Designing a minibinder against a DUF1902 protein

An arginine on a loop of the target, a DUF1902 domain-containing protein from Enterobacterales, sits where two strands of the starting minibinder meet it with hydrogen bonds. All structures here are computer models, and the effects on binding are predicted from them rather than measured.

Target sequence: MRLRCMAYRQGEVYVAACLDLSLAAQGDNIEEAINKLEAQIEDYLEEVRAEPQYAKQMLSRKAPLSMWIKYWRIAFRIFMNREDSGMAKVFNEQCEPA

Starting binder: EQRIFPADKSPEEALAELAKDPRYREVLSRADREVVRTFADDETARTVTIRAKDGKLLLIASFLRVGGELEVFVTLLNPQ

Structure prediction before any mutation:
């Protein structure tokens, strides 16, 4: 299962978010934010495995539209070979289904 | 669903504000306050699960403190 994620600068900190799970983290640099997000995802997936009757809902916990708009804007800028937000990226995380 | 609060709100205070919405009030009235699981470990981000007394998962809330705001992402669960 593929989890769509993004990371971007917000003020003096960086945010990383998983749009398929509605999880987010913050760090002092983009790598820190992504690492914290990945740790939260692993903990969340452990909870999903403990809740087989809710797993489908927990694995499709969609972020609000405003976060998806930001994701598409970052993806579009990367597609156009423009990196005007500085240290922004979109990426996928791989997870094992329950 | 997303809600945004001032950064001086605690996660508990944010949930109390959510309880003013009839949808969340009804769900939270069934919550067992002793069965709240937390699995994000820093004060800038937290995700909690809220359960009924019988163990049924009622709600998942994720908190992100950034930019002078507390952003809350909340999901109501349907066991059916």
């Amino acid at each position: 299962m593929r989890l769509r994620c993004m990371a971007y600068r917000q003020g003096e900190v960086y945010v990383a978010a998983c749009l398929d799970l509605s999880l987010a983290a913050q760090g002092d640099n983009i790598e820190e934010a992504i690492n914290k997000l990945e740790a939260q995802i692993e903990d969340y997936l452990e909870e999903v495995r403990a809740e087989p009757q809710y797993a489908k809902q927990m694995l499709s916990r969609k972020a609000p539209l405003s976060m998806w708009i930001k994701y598409w804007r970052i993806a579009f800028r990367i597609f156009m070979n423009r990196e005007d937000s500085g240290m922004a990226k979109v990426f996928n995380e791989q997870c094992e289904p329950a | 669903e997303q809600r945004i609060f001032p950064a001086d709100k605690s996660p508990e205070e944010a949930l109390a504000e959510l309880a003013k919405d009839p949808r969340y009030r009804e769900v939270l009235s069934r919550a067992d306050r002793e069965v709240v699981r937390t699995f994000a470990d820093d004060e800038t981000a937290r995700t909690v699960t809220i359960r009924a007394k019988d163990g049924k998962l009622l709600l998942i809330a994720s908190f992100l403190r950034v930019g002078g705001e507390l952003e809350v992402f909340v999901t109501l669960l349907n066991p059916q």

That arginine is target R61, met by binder I60, S62, F73 and T75. Elsewhere, binder R37 and R51 form salt bridges with the acidic patch at target E47 and E51. Each trial alters the parent sequence, meaning the best binder so far, and is compared with it.

Q: What does D42H/K56R/N78M do in the binder's loops?

A: Predicted binding is essentially unchanged, so the parent sequence stays. Binder H42 trades a salt bridge with target K36 for packing against A25 and Q26. Binder R56 gains a hydrogen bond to target Y54, and M78 keeps the backbone bond to target Q57, but binder I60 loses its backbone bond to target R61. Gains and losses may cancel.

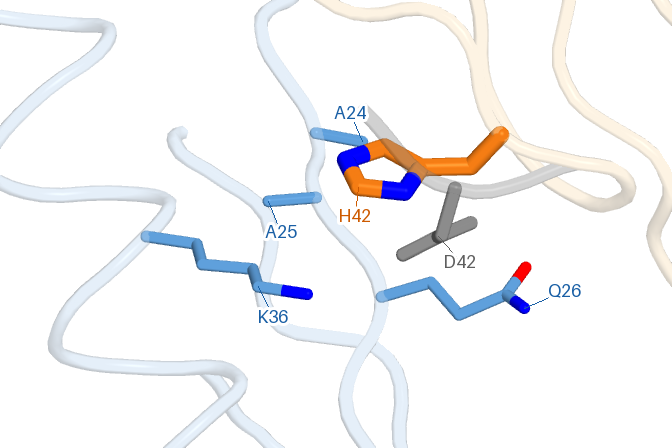
D42H near target A25, Q26 and K36, with the old side chain gray, the new one orange and target residues blue. The close-ups each come from a single predicted structure, whose polar contacts are dashed; only those that persist from model to model count as bonds in the text.

Q: How does Q2N/T47Q/T75Q fare on the strands?

A: It is predicted to weaken binding and is dropped. Binder N2 still rests on target P64, but Q47 gives up threonine's contact with target L23 and hydrogen bond to Q40. Binder Q75 bonds to the backbone of target Q57 instead of to R61. The longer glutamines may fit poorly where threonines sat.

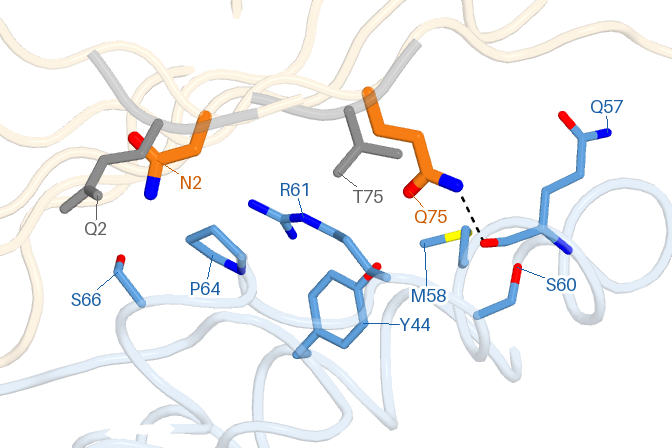
T75Q and Q2N with target Q57, R61 and P64.

Q: What happens with A40G, on the second strand?

A: The predicted effect is neutral, and alanine stays. Glycine only grazes target Q40, against which alanine packed, suggesting that the methyl group contributes little.

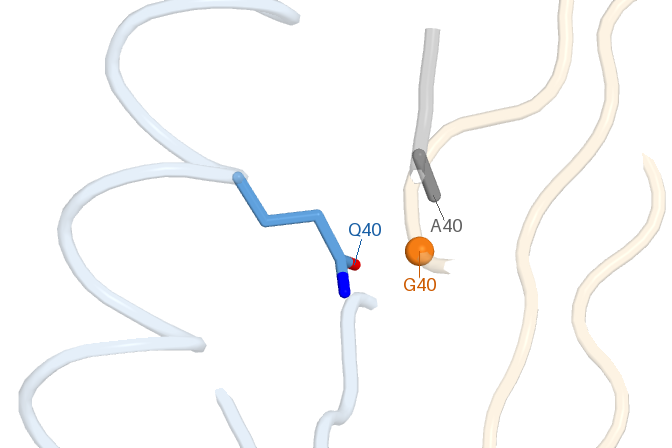
A40G beside target Q40.

Q: What about Q2L/A40Y/N78P?

A: This is predicted to strengthen binding and becomes the parent sequence. Binder L2 keeps the contact with target P64, while the broad Y40 ring covers target A39 as well as Q40. Binder R65 gains a backbone bond to target Q26, and binder F73 reaches target M67. These gains apparently outweigh losses that include position 78's backbone bond to target Q57 and the salt bridge to target K36. No single substitution can be credited from this trial.

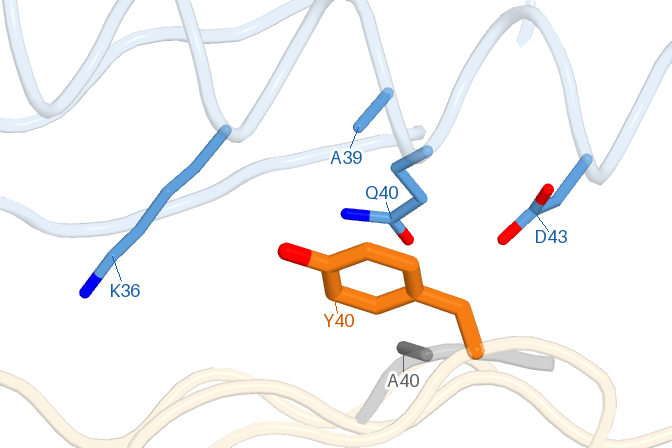
A40Y with target K36, A39, Q40 and D43.

Q: What follows from Y40G/L57I?

A: The predicted effect is negative, so the pair is set aside. Binder G40 loses tyrosine's hold on target A39 and Q40, and neighboring F39 slips off target Y44 and E47. In a binder loop, I57 stays on target Y54 while exchanging M58 for E51. Either substitution could be responsible.

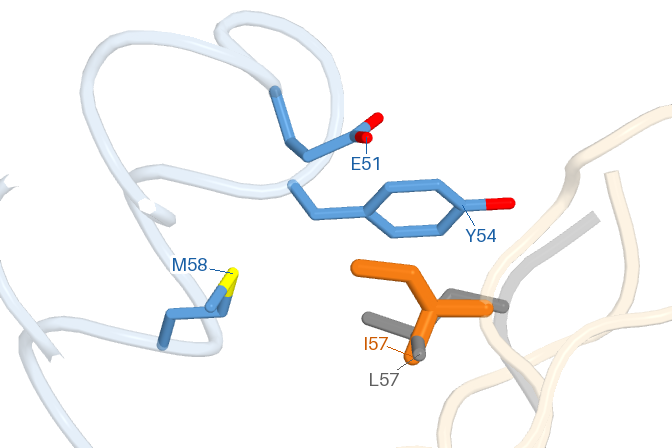
L57I with target E51, Y54 and M58.

Q: How does the interface respond to L2H/F73M?

A: Binding is predicted to weaken, and neither is kept. Both strand positions still touch target P64, but binder M73 lacks the phenyl ring's contact with target M67. Hydrogen bonds to target S22 and Q26 also disappear.

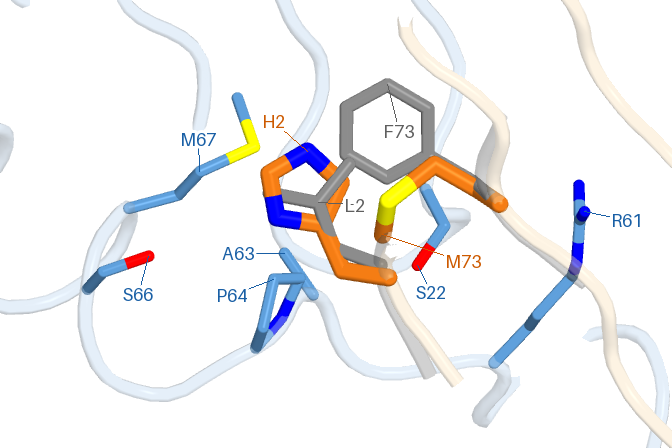
F73M and L2H near target R61, P64 and M67.

Q: What does the loop substitution K56I do?

A: It is predicted to weaken binding, so lysine remains. Either side chain merely brushes target Y54. Binder R65 loses its backbone bond to target Q26, but the local contacts offer no explanation.

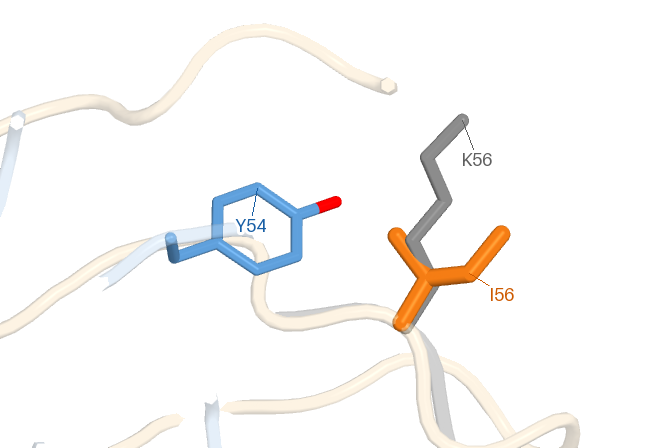
K56I beside target Y54.

Q: Where does Y40S/T44N/L64M lead?

A: The predicted effect is negative, and the parent sequence stands. The binder shifts, with loop residue N44 hydrogen bonding to target Q26. However, the small S40 cannot reproduce tyrosine's packing, and M64, on the fourth strand, keeps target A24 but loses A25. The new polar contacts seem not to repay the lost packing.

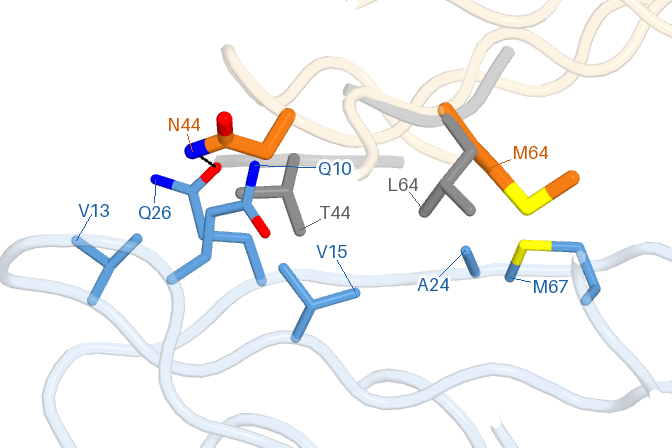
L64M and T44N with target Q10, V15, A24 and Q26.

Q: What if aromatic side chains are introduced through D42W/T47F/F73Y?

A: Together they are predicted to weaken binding and are discarded. Binder W42 finds no lasting partner. Binder F47 spreads over target L23, Q40, D43, Y44 and E47 but cannot make threonine's hydrogen bond, while binder Y73 leaves target P64 and M67 for S22. More contact at one position need not improve the whole interface.

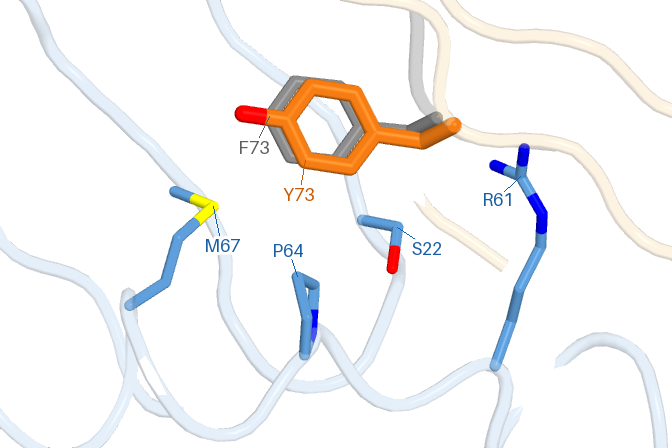
F73Y with target S22, R61, P64 and M67.

Q: What does L57I do alone?

A: The predicted effect is positive, and I57 joins the parent sequence. Leucine lay against target Y54 and M58; isoleucine lies against E51 and Y54 and adds a backbone hydrogen bond to Y54. Branching nearer the backbone may seat this loop better. The result also points to Y40G as the liability in the earlier pair.

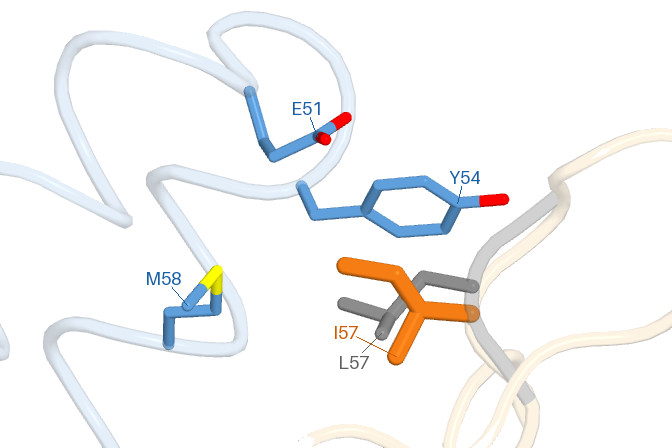
L57I beside target E51, Y54 and M58.

Q: How does F39L fare on the second strand?

A: Predicted binding holds about level, leaving the parent sequence as it is. Leucine keeps phenylalanine's contacts with target Y44 and E47 but loses D43, so the ring appears dispensable.

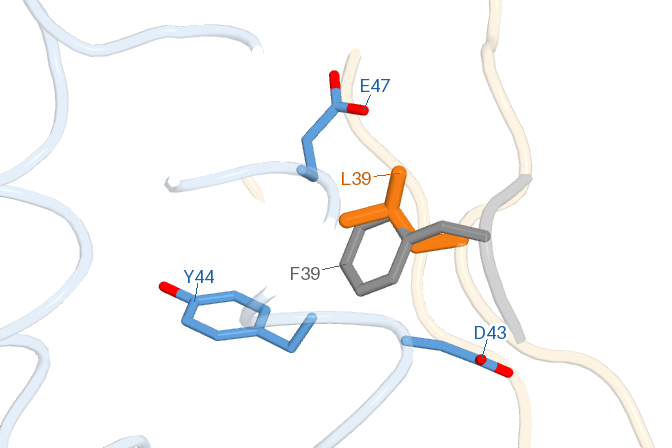
F39L with target D43, Y44 and E47.

Q: What does L2H do alone?

A: Histidine is predicted to weaken binding, so leucine stays. Both touch target P64, and the contacts do not distinguish them. Proline's nonpolar ring may simply prefer a hydrophobic partner.

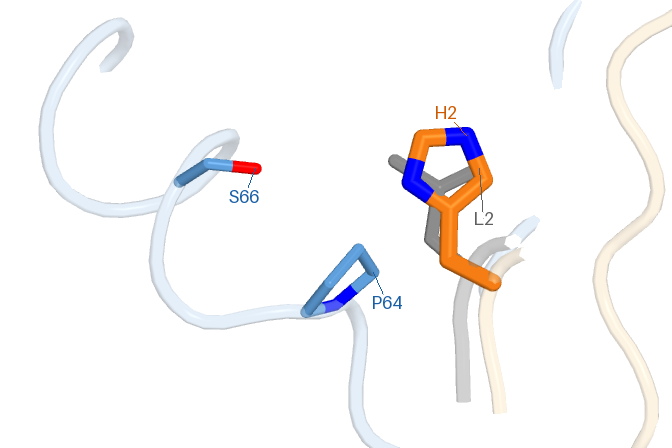
L2H near target P64 and S66.

Q: What happens when threonines become leucines in T44L/T49L?

A: The predicted effect is strongly negative, and both are dropped. Binder L44 extends from target Q26 to Q10, V13 and V15, and L49, on the third strand, presses against target E47. Yet binder L64 comes away from target A24 and A25, and I57 loses its backbone bond to target Y54. The added bulk may displace more valuable contacts.

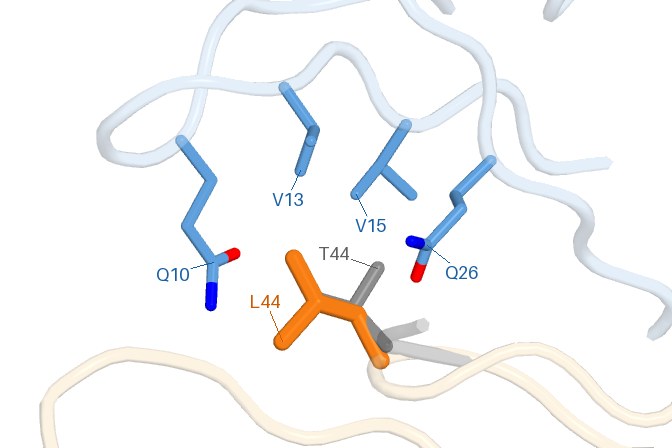
T44L with target Q10, V13, V15 and Q26.

Q: What about F39L/L77I?

A: The pair is predicted to strengthen binding and is carried forward. Binder L39 again meets target Y44 and E47. Loop position 77 moves from target Q57 to Y54, and binder Q80 gains a hydrogen bond to target Q57. Since F39L alone is neutral, the benefit probably comes from I77, by itself or together with L39.

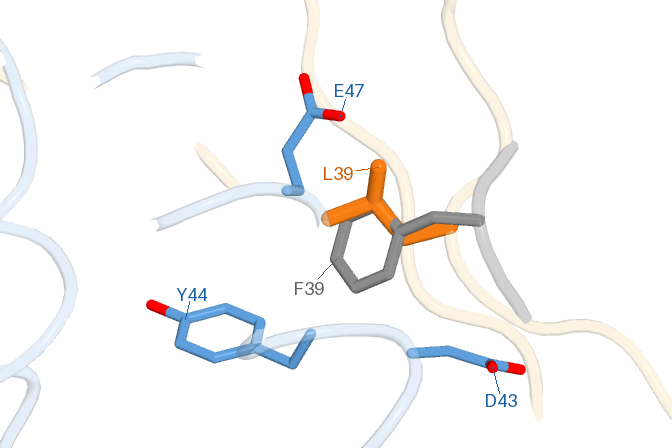
F39L beside target D43, Y44 and E47.

Q: What comes of A45S/R46G/F73M?

A: Binding is predicted to weaken sharply, so the parent sequence stays. On the third strand, binder S45 gains packing against target A25 and a bond to the Q26 backbone, while G46 hardly reaches the target. Binder M73 preserves phenylalanine's contacts. However, binder L39 loses target Y44 and E47, and Y40 loses target A39. Although binder R46 had no stable target contact, a flexible glycine there may loosen the sheet.

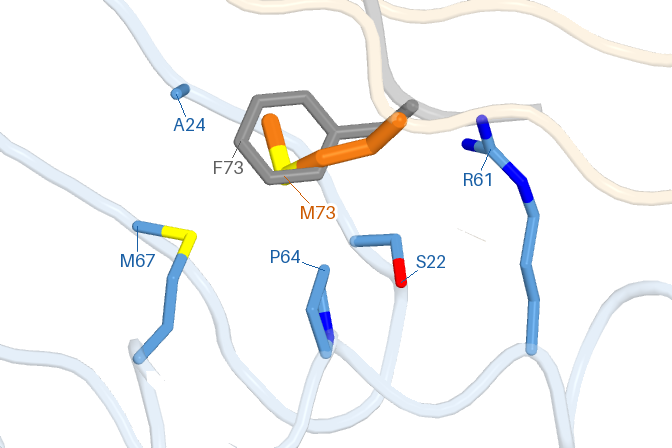
F73M with target S22, R61, P64 and M67.

Q: How does T49L/F73M turn out?

A: Its predicted effect is negative, and it is not adopted. Binder L49 adds contact with target E47, though a hydrocarbon cannot complement that charge. Binder M73 keeps target M67 but trades P64 for S22, and binder V66 loses target V15. The two substitutions' effects cannot be separated.

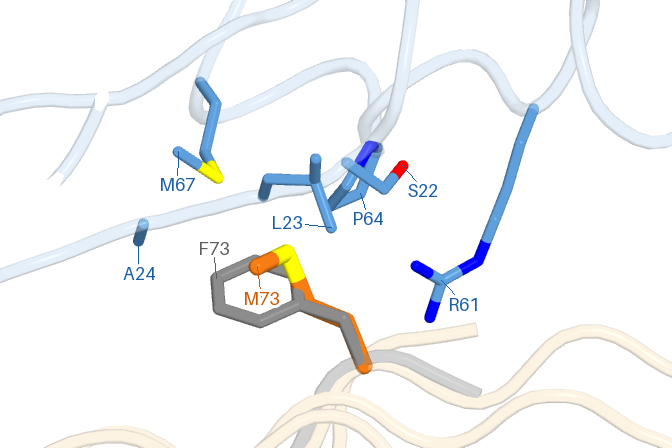
F73M near target S22, L23, P64 and M67.

The best design overall comes from the F39L/L77I trial and carries Q2L/F39L/A40Y/L57I/L77I/N78P. It is predicted to bind far more strongly than the starting binder, with a confidently modelled interface.

Final binder: ELRIFPADKSPEEALAELAKDPRYREVLSRADREVVRTLYDDETARTVTIRAKDGKILLIASFLRVGGELEVFVTLIPPQ

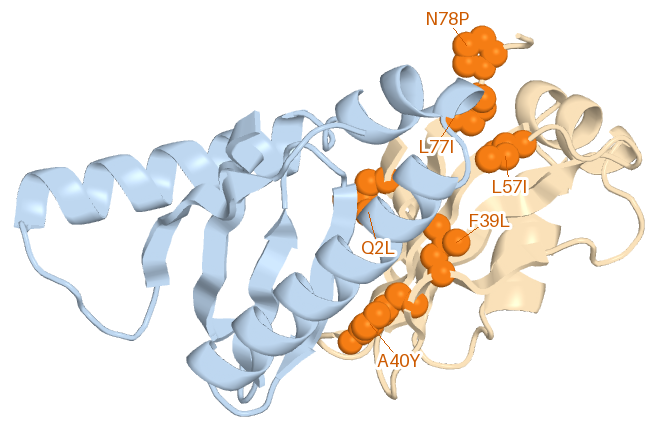
The final complex, with the target pale blue, the binder pale orange and side chains that differ from the start as orange spheres.

The predictions favor a binder that surrounds target R61 with backbone bonds from I60 and F73 and small hydroxyl side chains at 62 and 75. Binder arginines 37 and 51, never varied here, complement the target's acidic patch, while binder T47 bonds to target Q40.

Around this polar core, they favor well-fitted packing: leucine at 2 and phenylalanine at 73 by target P64, leucine or phenylalanine at 39 on target Y44, tyrosine at 40 over target A39 and Q40, leucine at 64 on target A24 and A25, and isoleucines at 57 and 77 on target Y54. They disfavor histidine at binder position 2, isoleucine at 56 and shrinking Y40. With less certainty, because these were tried only in combination, they also argue against bulkier residues at 44, 47 and 49, glycine at 46 and replacing F73.